# Substitutions in a minibinder against a DUF2187 domain-containing protein

The target is a DUF2187 domain-containing protein, possibly just one domain of it. Its site centres on an exposed strand edge, where an 88-residue minibinder pairs backbone to backbone.

Target sequence: MPKLKVGDMVEIQDRAGAEQYTTEGQHCLVIETGTVFMNGDGQFLQTLRLQDPCGDEFFILSRQVKLIKNGGMNK

Starting binder: MRRRVRVDIRNRRGELLKRLDFGDDSIVDELPEDVEVIGIAFFPTDEPDVYNIYLLTDDGEMRILGKTVKGLDPEDENKHVDIEVEDQ

In silico complex, binder last:
């Protein structure tokens, strides 16, 4: 999966861990990106702060969403 | 009960690059007994090479530490993280 960036629009595919904030199929804006390192396995994952259409924010892993609209022209 | 969270970040050779110790941090003292710390997250700030730090717990929450770290490149995939939680 390509790296997501601020400004991308994504659709929730898996709400695990964010059940109180979102549901599958919801479209959200990526407002911040970060990296999480998992304990004891040497793997890292992209994490996102997302904003829903109401303006509420929550965290999710990039593997739980899919890109639906690029955040603009890349140069 | 007081908890101590220590995060060791090593390279592929096992050499310690950074040690983070949250033993006296009040936010760590407020972690629920029934959650485990399963990861550490880094978000960029406006300042280059400076990152906000969050703990990821097994209930899915990103827990704000109010702390930053400098000099760690989170995009370098050749890191290994060991997180130790100790009850005191």
């Amino acid at each position: 999966m390509p790296k997501l960036k601020v400004g991308d629009m994504v659709e929730i595919q898996d709400r695990a861990g964010a059940e109180q904030y979102t549901t599958e199929g919801q479209h959200c804006l990526v407002i911040e990106t970060g990296t999480v390192f998992m304990n004891g396995d040497g793997q890292f994952l992209q994490t996102l702060r997302l904003q829903d259409p109401c303006g509420d924010e929550f965290f999710i892993l990039s593997r739980q969403v899919k890109l639906i609209k690029n955040g603009g022209m890349n140069k | 009960m007081r908890r101590r969270v220590r995060v060791d970040i090593r390279n592929r050779r096992g050499e310690l690059l950074k040690r983070l110790d949250f033993g006296d941090d009040s936010i760590v003292d407020e972690l629920p007994e029934d959650v485990e710390v399963i990861g550490i997250a880094f978000f960029p700030t406006d300042e280059p090479d400076v990152y906000n730090i969050y703990l990821l717990t097994d209930d899915g929450e990103m827990r704000i530490l109010g702390k930053t770290v400098k000099g760690l490149d989170p995009e370098d995939e050749n890191k290994h993280v060991d997180i130790e939680v100790e009850d005191q």

All structures and outcomes here are predictions, untested by experiment. Each trial modifies the current lead, initially the starting binder, and is compared with it. Residues belong to the binder unless labelled as the target's.

## Glu77→Ala

Q: What does shortening this loop residue do?

A: The substitution is predicted to be tolerated, and the lead stays. Glu77 rests against target Phe44, while alanine makes no lasting contact, so that interaction seems dispensable.

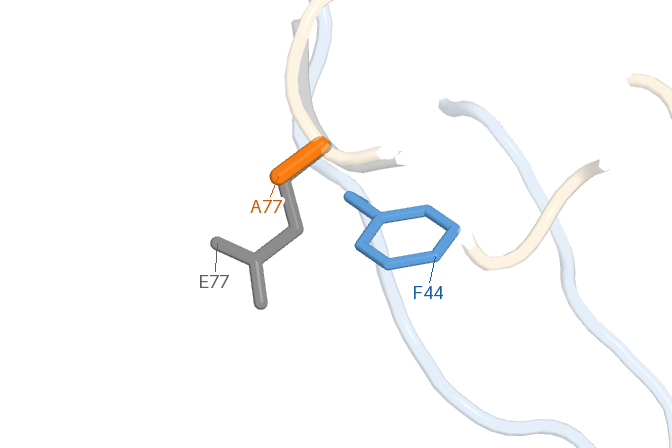
Glu77→Ala beside target Phe44, with the old side chain gray, the new one orange and target residues blue. Here and below, any dashes link polar atoms that lie close in one sampled model; the text counts only contacts that most of the models share.

## Ile38→Leu, Asp59→Pro, Val81→Ile, Ile83→Val

Q: How do three strand substitutions and a loop proline fare?

A: The modelled interface deteriorates sharply, and all are dropped. Leu38 preserves its contacts, and Pro59 gives up only a faint one. Ile81 loses the backbone hydrogen bond to target Gly40, and Val83 the one to target Asn39. Disturbed pairing plausibly matters, though no substitution is isolated.

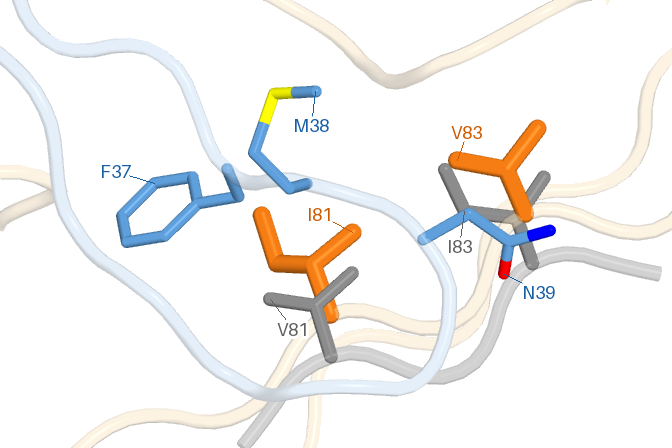
Val81→Ile and Ile83→Val with target Phe37, Met38 and Asn39.

## Ile40→Pro

Q: What follows from proline in the third strand?

A: This is a poorer predicted binder and is set aside. Pro40 keeps the backbone hydrogen bond to target Phe37 and adds packing there, but Leu56 loses target Met38. Proline's constrained backbone may distort the sheet.

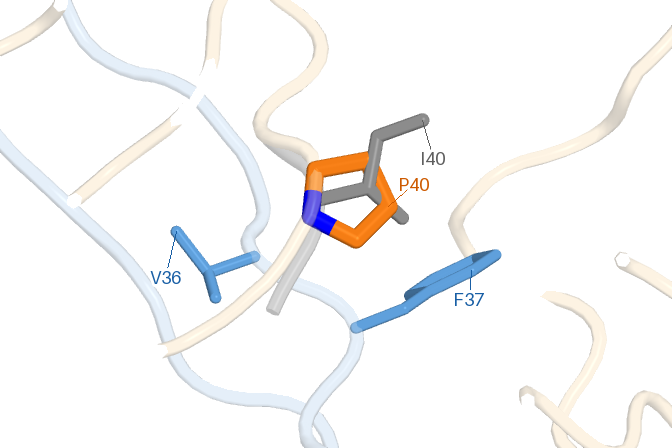
Ile40→Pro with target Val36 and Phe37.

## Tyr54→Asp, Leu56→Asp, Met62→Phe, Ile83→Leu

Q: How does the binder respond to these four strand substitutions?

A: They are predicted to be severely damaging and are discarded. Previously, Tyr54 and Met62 met target Phe59, Leu56 met target Met38, and Ile83 met target Asn39. Now the binder cannot be placed reliably. Two carboxylates facing a hydrophobic surface are plausible, unproven culprits.

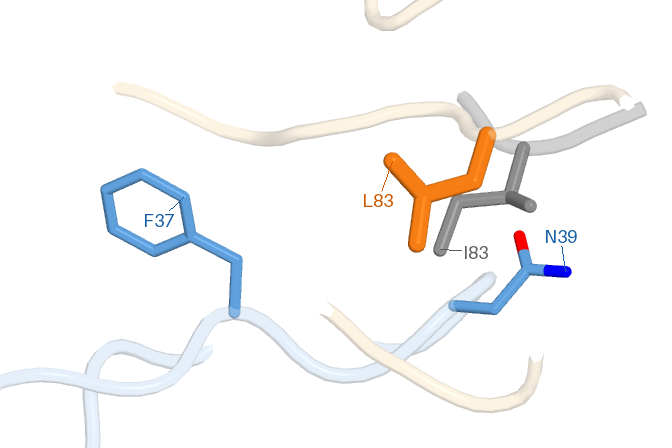
Ile83→Leu with target Phe37 and Asn39.

## Glu61→Arg

Q: What does reversing this fifth-strand charge do?

A: It is expected to enhance affinity, and the variant becomes the current lead. Glutamate only grazes target Gln20 and Tyr21, whereas arginine lies against target Gly17. Phe43 also gains target Leu48. With target Glu19 in that loop, removing a negative charge may relieve repulsion.

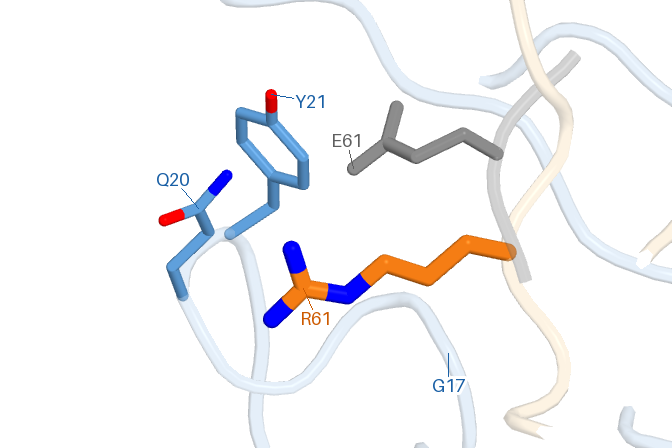
Glu61→Arg with target Gly17, Gln20 and Tyr21.

## Gly23→Pro

Q: What happens with proline in this loop?

A: Predicted binding is essentially unchanged, so the lead keeps glycine. Neither residue engages the target, and the loop apparently accommodates the ring.

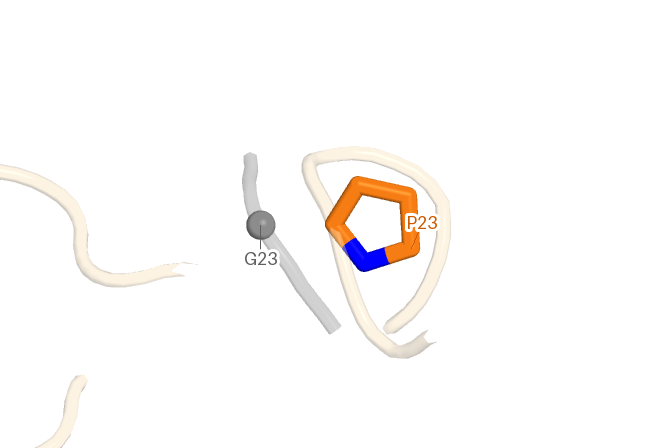
Gly23→Pro, with no target residue close enough to draw.

## His80→Val

Q: How does valine compare in the seventh strand?

A: The modelled interface holds level, and the lead stands. Histidine touches target Gly40 and Asp41, while valine meets target Gly42, seemingly an even trade.

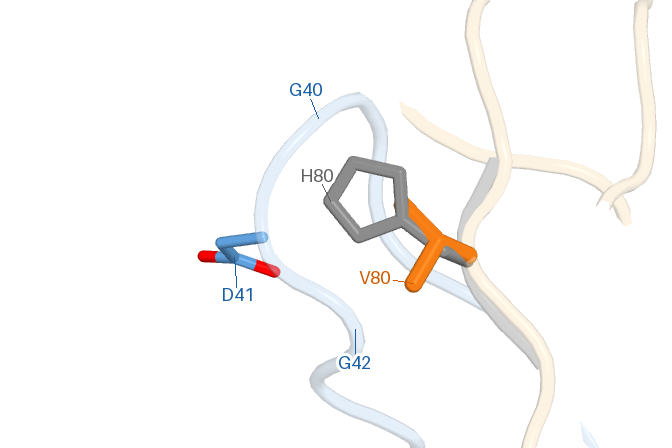
His80→Val with target Gly40, Asp41 and Gly42.

## Ile64→Val

Q: What does trimming this fifth-strand side chain do?

A: It is predicted to be tolerated but is not adopted. Neither residue contacts the target persistently here, so the missing carbon probably matters little.

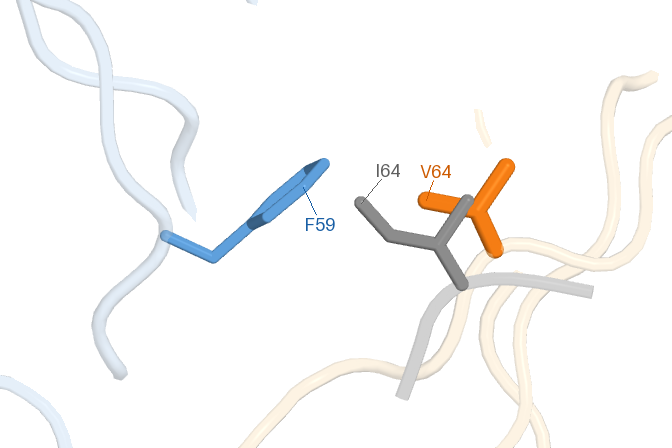
Ile64→Val with target Phe59.

## Phe42→Met, Asp59→Glu, Met62→Leu, Asp82→Lys

Q: What is the combined effect of these substitutions?

A: They are expected to reduce affinity, and none is kept. Met42 preserves phenylalanine's contacts with target Thr35 and Phe37, and positions 59 and 82 remain peripheral. Leu62 retains target Phe59 but loses target Thr47, while Ala41 loses target Val36. Thinner packing may explain the decline, without singling out one substitution.

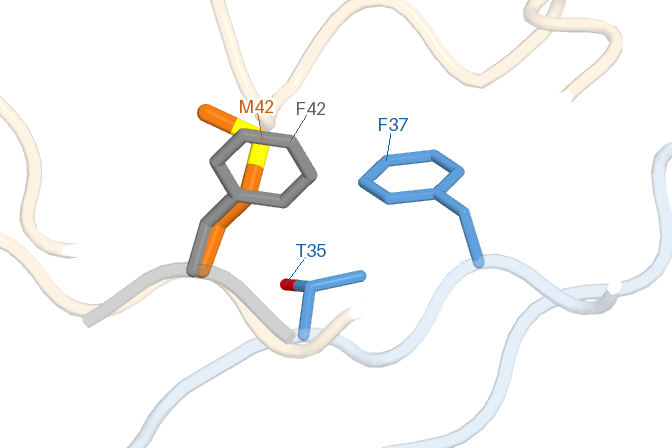
Phe42→Met with target Thr35 and Phe37.

## Ala41→Gly, Tyr54→Phe, Glu77→Tyr, His80→Val

Q: How do three strand substitutions and a loop tyrosine fare?

A: The modelled interface improves, and all four enter the current lead. Glu77 had no stable contact in the preceding lead. Tyr77 hydrogen-bonds to target Lys3 and lies against target Thr35 and Phe44, suiting a patch that is part polar, part aromatic.

Phe54 trades tyrosine's hydrogen bond to target Arg49 and contact with target Phe59 for packing against target Val36 and Thr47. Gly41 only brushes target Val36, perhaps making room for that ring. Val80 again meets target Gly42, whose backbone gains a hydrogen bond from Arg12. Val80 alone was neutral, and the other contributions cannot be separated.

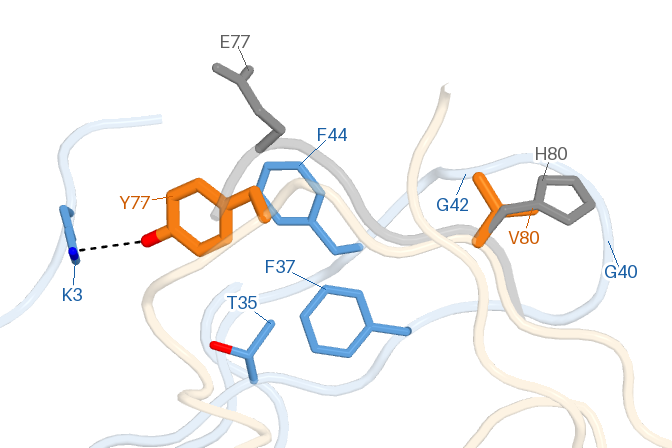
Glu77→Tyr and His80→Val, with the old binder laid onto the new pose, near target Lys3, Thr35, Gly42 and Phe44.

## Gly41→Ala, Arg61→Glu, Tyr77→Asp, Lys79→Leu

Q: What happens when two reversions accompany two new residues?

A: The result is a far poorer predicted binder, so the lead stays. Asp77 loses all of tyrosine's contacts, Glu61 leaves target Gly17, and Leu79 meets target Phe37 as lysine did. Ala41 regains target Val36 while Phe54 loses it, consistent with competition for space. Several losses probably combine.

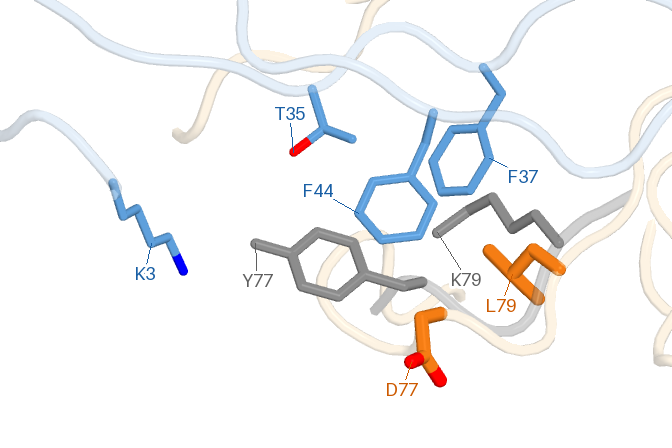
Tyr77→Asp and Lys79→Leu with target Lys3, Thr35, Phe37 and Phe44.

## Ile83→Arg

Q: What does arginine do at this seventh-strand position?

A: It is predicted to impair binding greatly and is rejected. Isoleucine nestles against target Asn39 and makes a backbone hydrogen bond to it. With arginine, no dependable binding arrangement emerges, suggesting that a long, charged chain fits poorly.

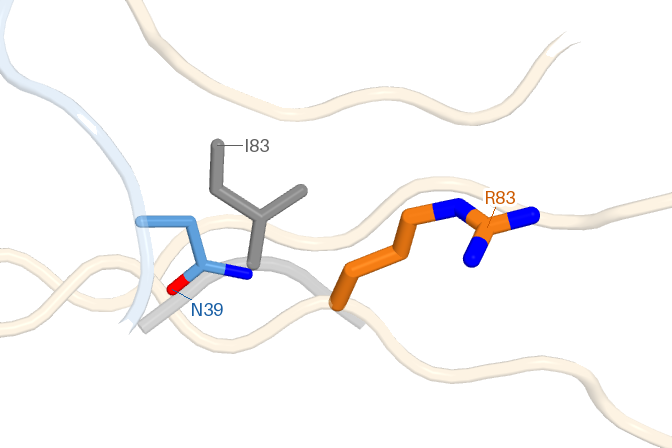
Ile83→Arg with target Asn39.

## Ile83→Ala

Q: How does alanine fare at the same position?

A: The modelled interface deteriorates, though less than with arginine, and isoleucine remains. Alanine keeps the hydrogen bond to target Asn39 but loses the packing, so isoleucine's side chain appears to contribute in its own right.

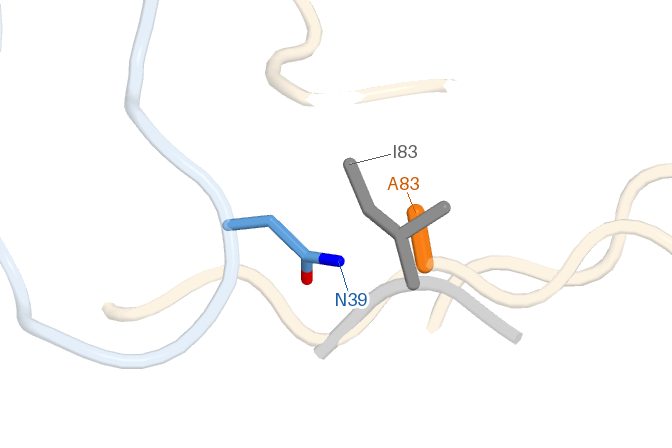
Ile83→Ala with target Asn39.

## Arg61→Ala

Q: What does truncating this arginine do?

A: Expected affinity hardly moves, and the lead keeps arginine. Alanine merely skims target Gly17, where arginine fits closely. The earlier gain may therefore owe more to removing glutamate than to adding arginine.

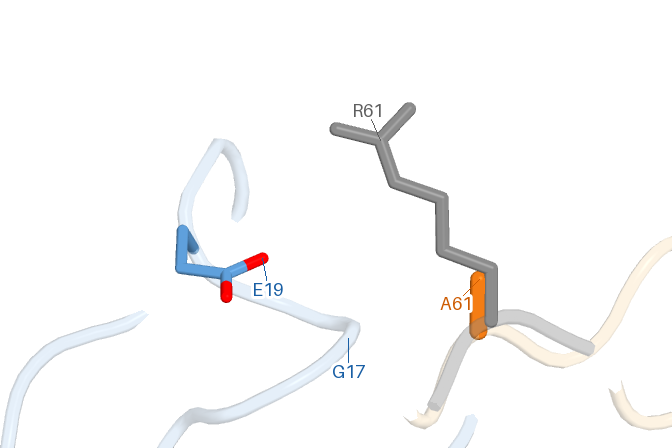
Arg61→Ala with target Gly17 and Glu19.

## Gly39→Leu

Q: What follows from adding a side chain in the third strand?

A: It is predicted to be highly damaging, and glycine stays. Gly39 lightly touches target Val36 through Asn39, between two binder residues that make backbone hydrogen bonds. With leucine, the binder's placement becomes uncertain, probably because its bulk obstructs the pairing.

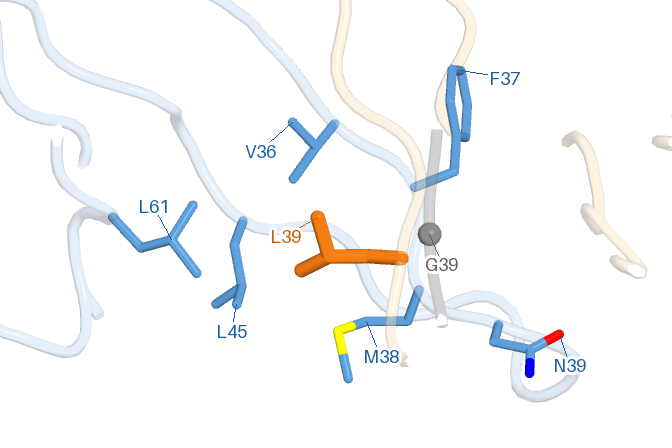
Gly39→Leu with target Val36, Phe37, Met38 and Asn39.

## Arg12→Lys, Ile40→Val, Leu56→Arg, Ile83→Val

Q: How does this loop and strand combination compare?

A: It is expected to reduce affinity substantially and is not kept. Lys12 loses the hydrogen bond to target Gly42, and Val83 disengages from target Asn39. Val40 keeps its backbone bond. Arg56 still meets target Val36 and Met38 but brings charge to a hydrophobic patch, while Phe54 loses target Val36 and Thr47. Any of these could contribute.

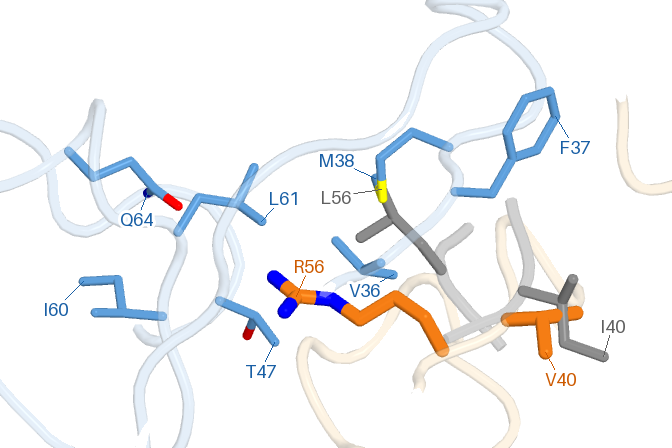
Leu56→Arg and Ile40→Val with target Val36, Phe37, Met38 and Thr47.

## What this target wants

The best design carries Ala41→Gly, Tyr54→Phe, Glu61→Arg, Glu77→Tyr and His80→Val. It is a far better predicted binder than the start, with a confidently modelled interface.

Final binder: MRRRVRVDIRNRRGELLKRLDFGDDSIVDELPEDVEVIGIGFFPTDEPDVYNIFLLTDDGRMRILGKTVKGLDPEDYNKVVDIEVEDQ

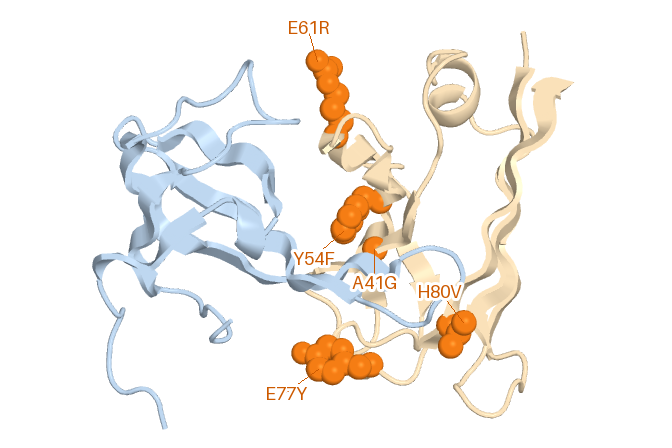
The final complex, with the target pale blue, the binder pale orange and side chains that differ from the start as orange spheres.

The predictions favor preserving backbone hydrogen bonds from Ile38, Ile40, Phe42 and Val81 to target Asn39, Phe37, Thr35 and Gly40, respectively. Single substitutions support tiny Gly39 and branched, hydrophobic Ile83, and argue against proline at 40.

Grouped substitutions give less certain support to hydrophobic Phe54, Leu56 and Met62 over target Val36, Met38, Thr47 and Phe59, with Gly41 leaving room. They also point to a hydrogen-bonding aromatic at 77 and to Arg12 reaching target Gly42.

Position 61 accepts arginine or alanine, and positions 23, 64 and 80 show some latitude. The predictions disfavor glutamate at 61, bulk at 39, arginine or alanine at 83 and, tentatively, charge at 54 and 56.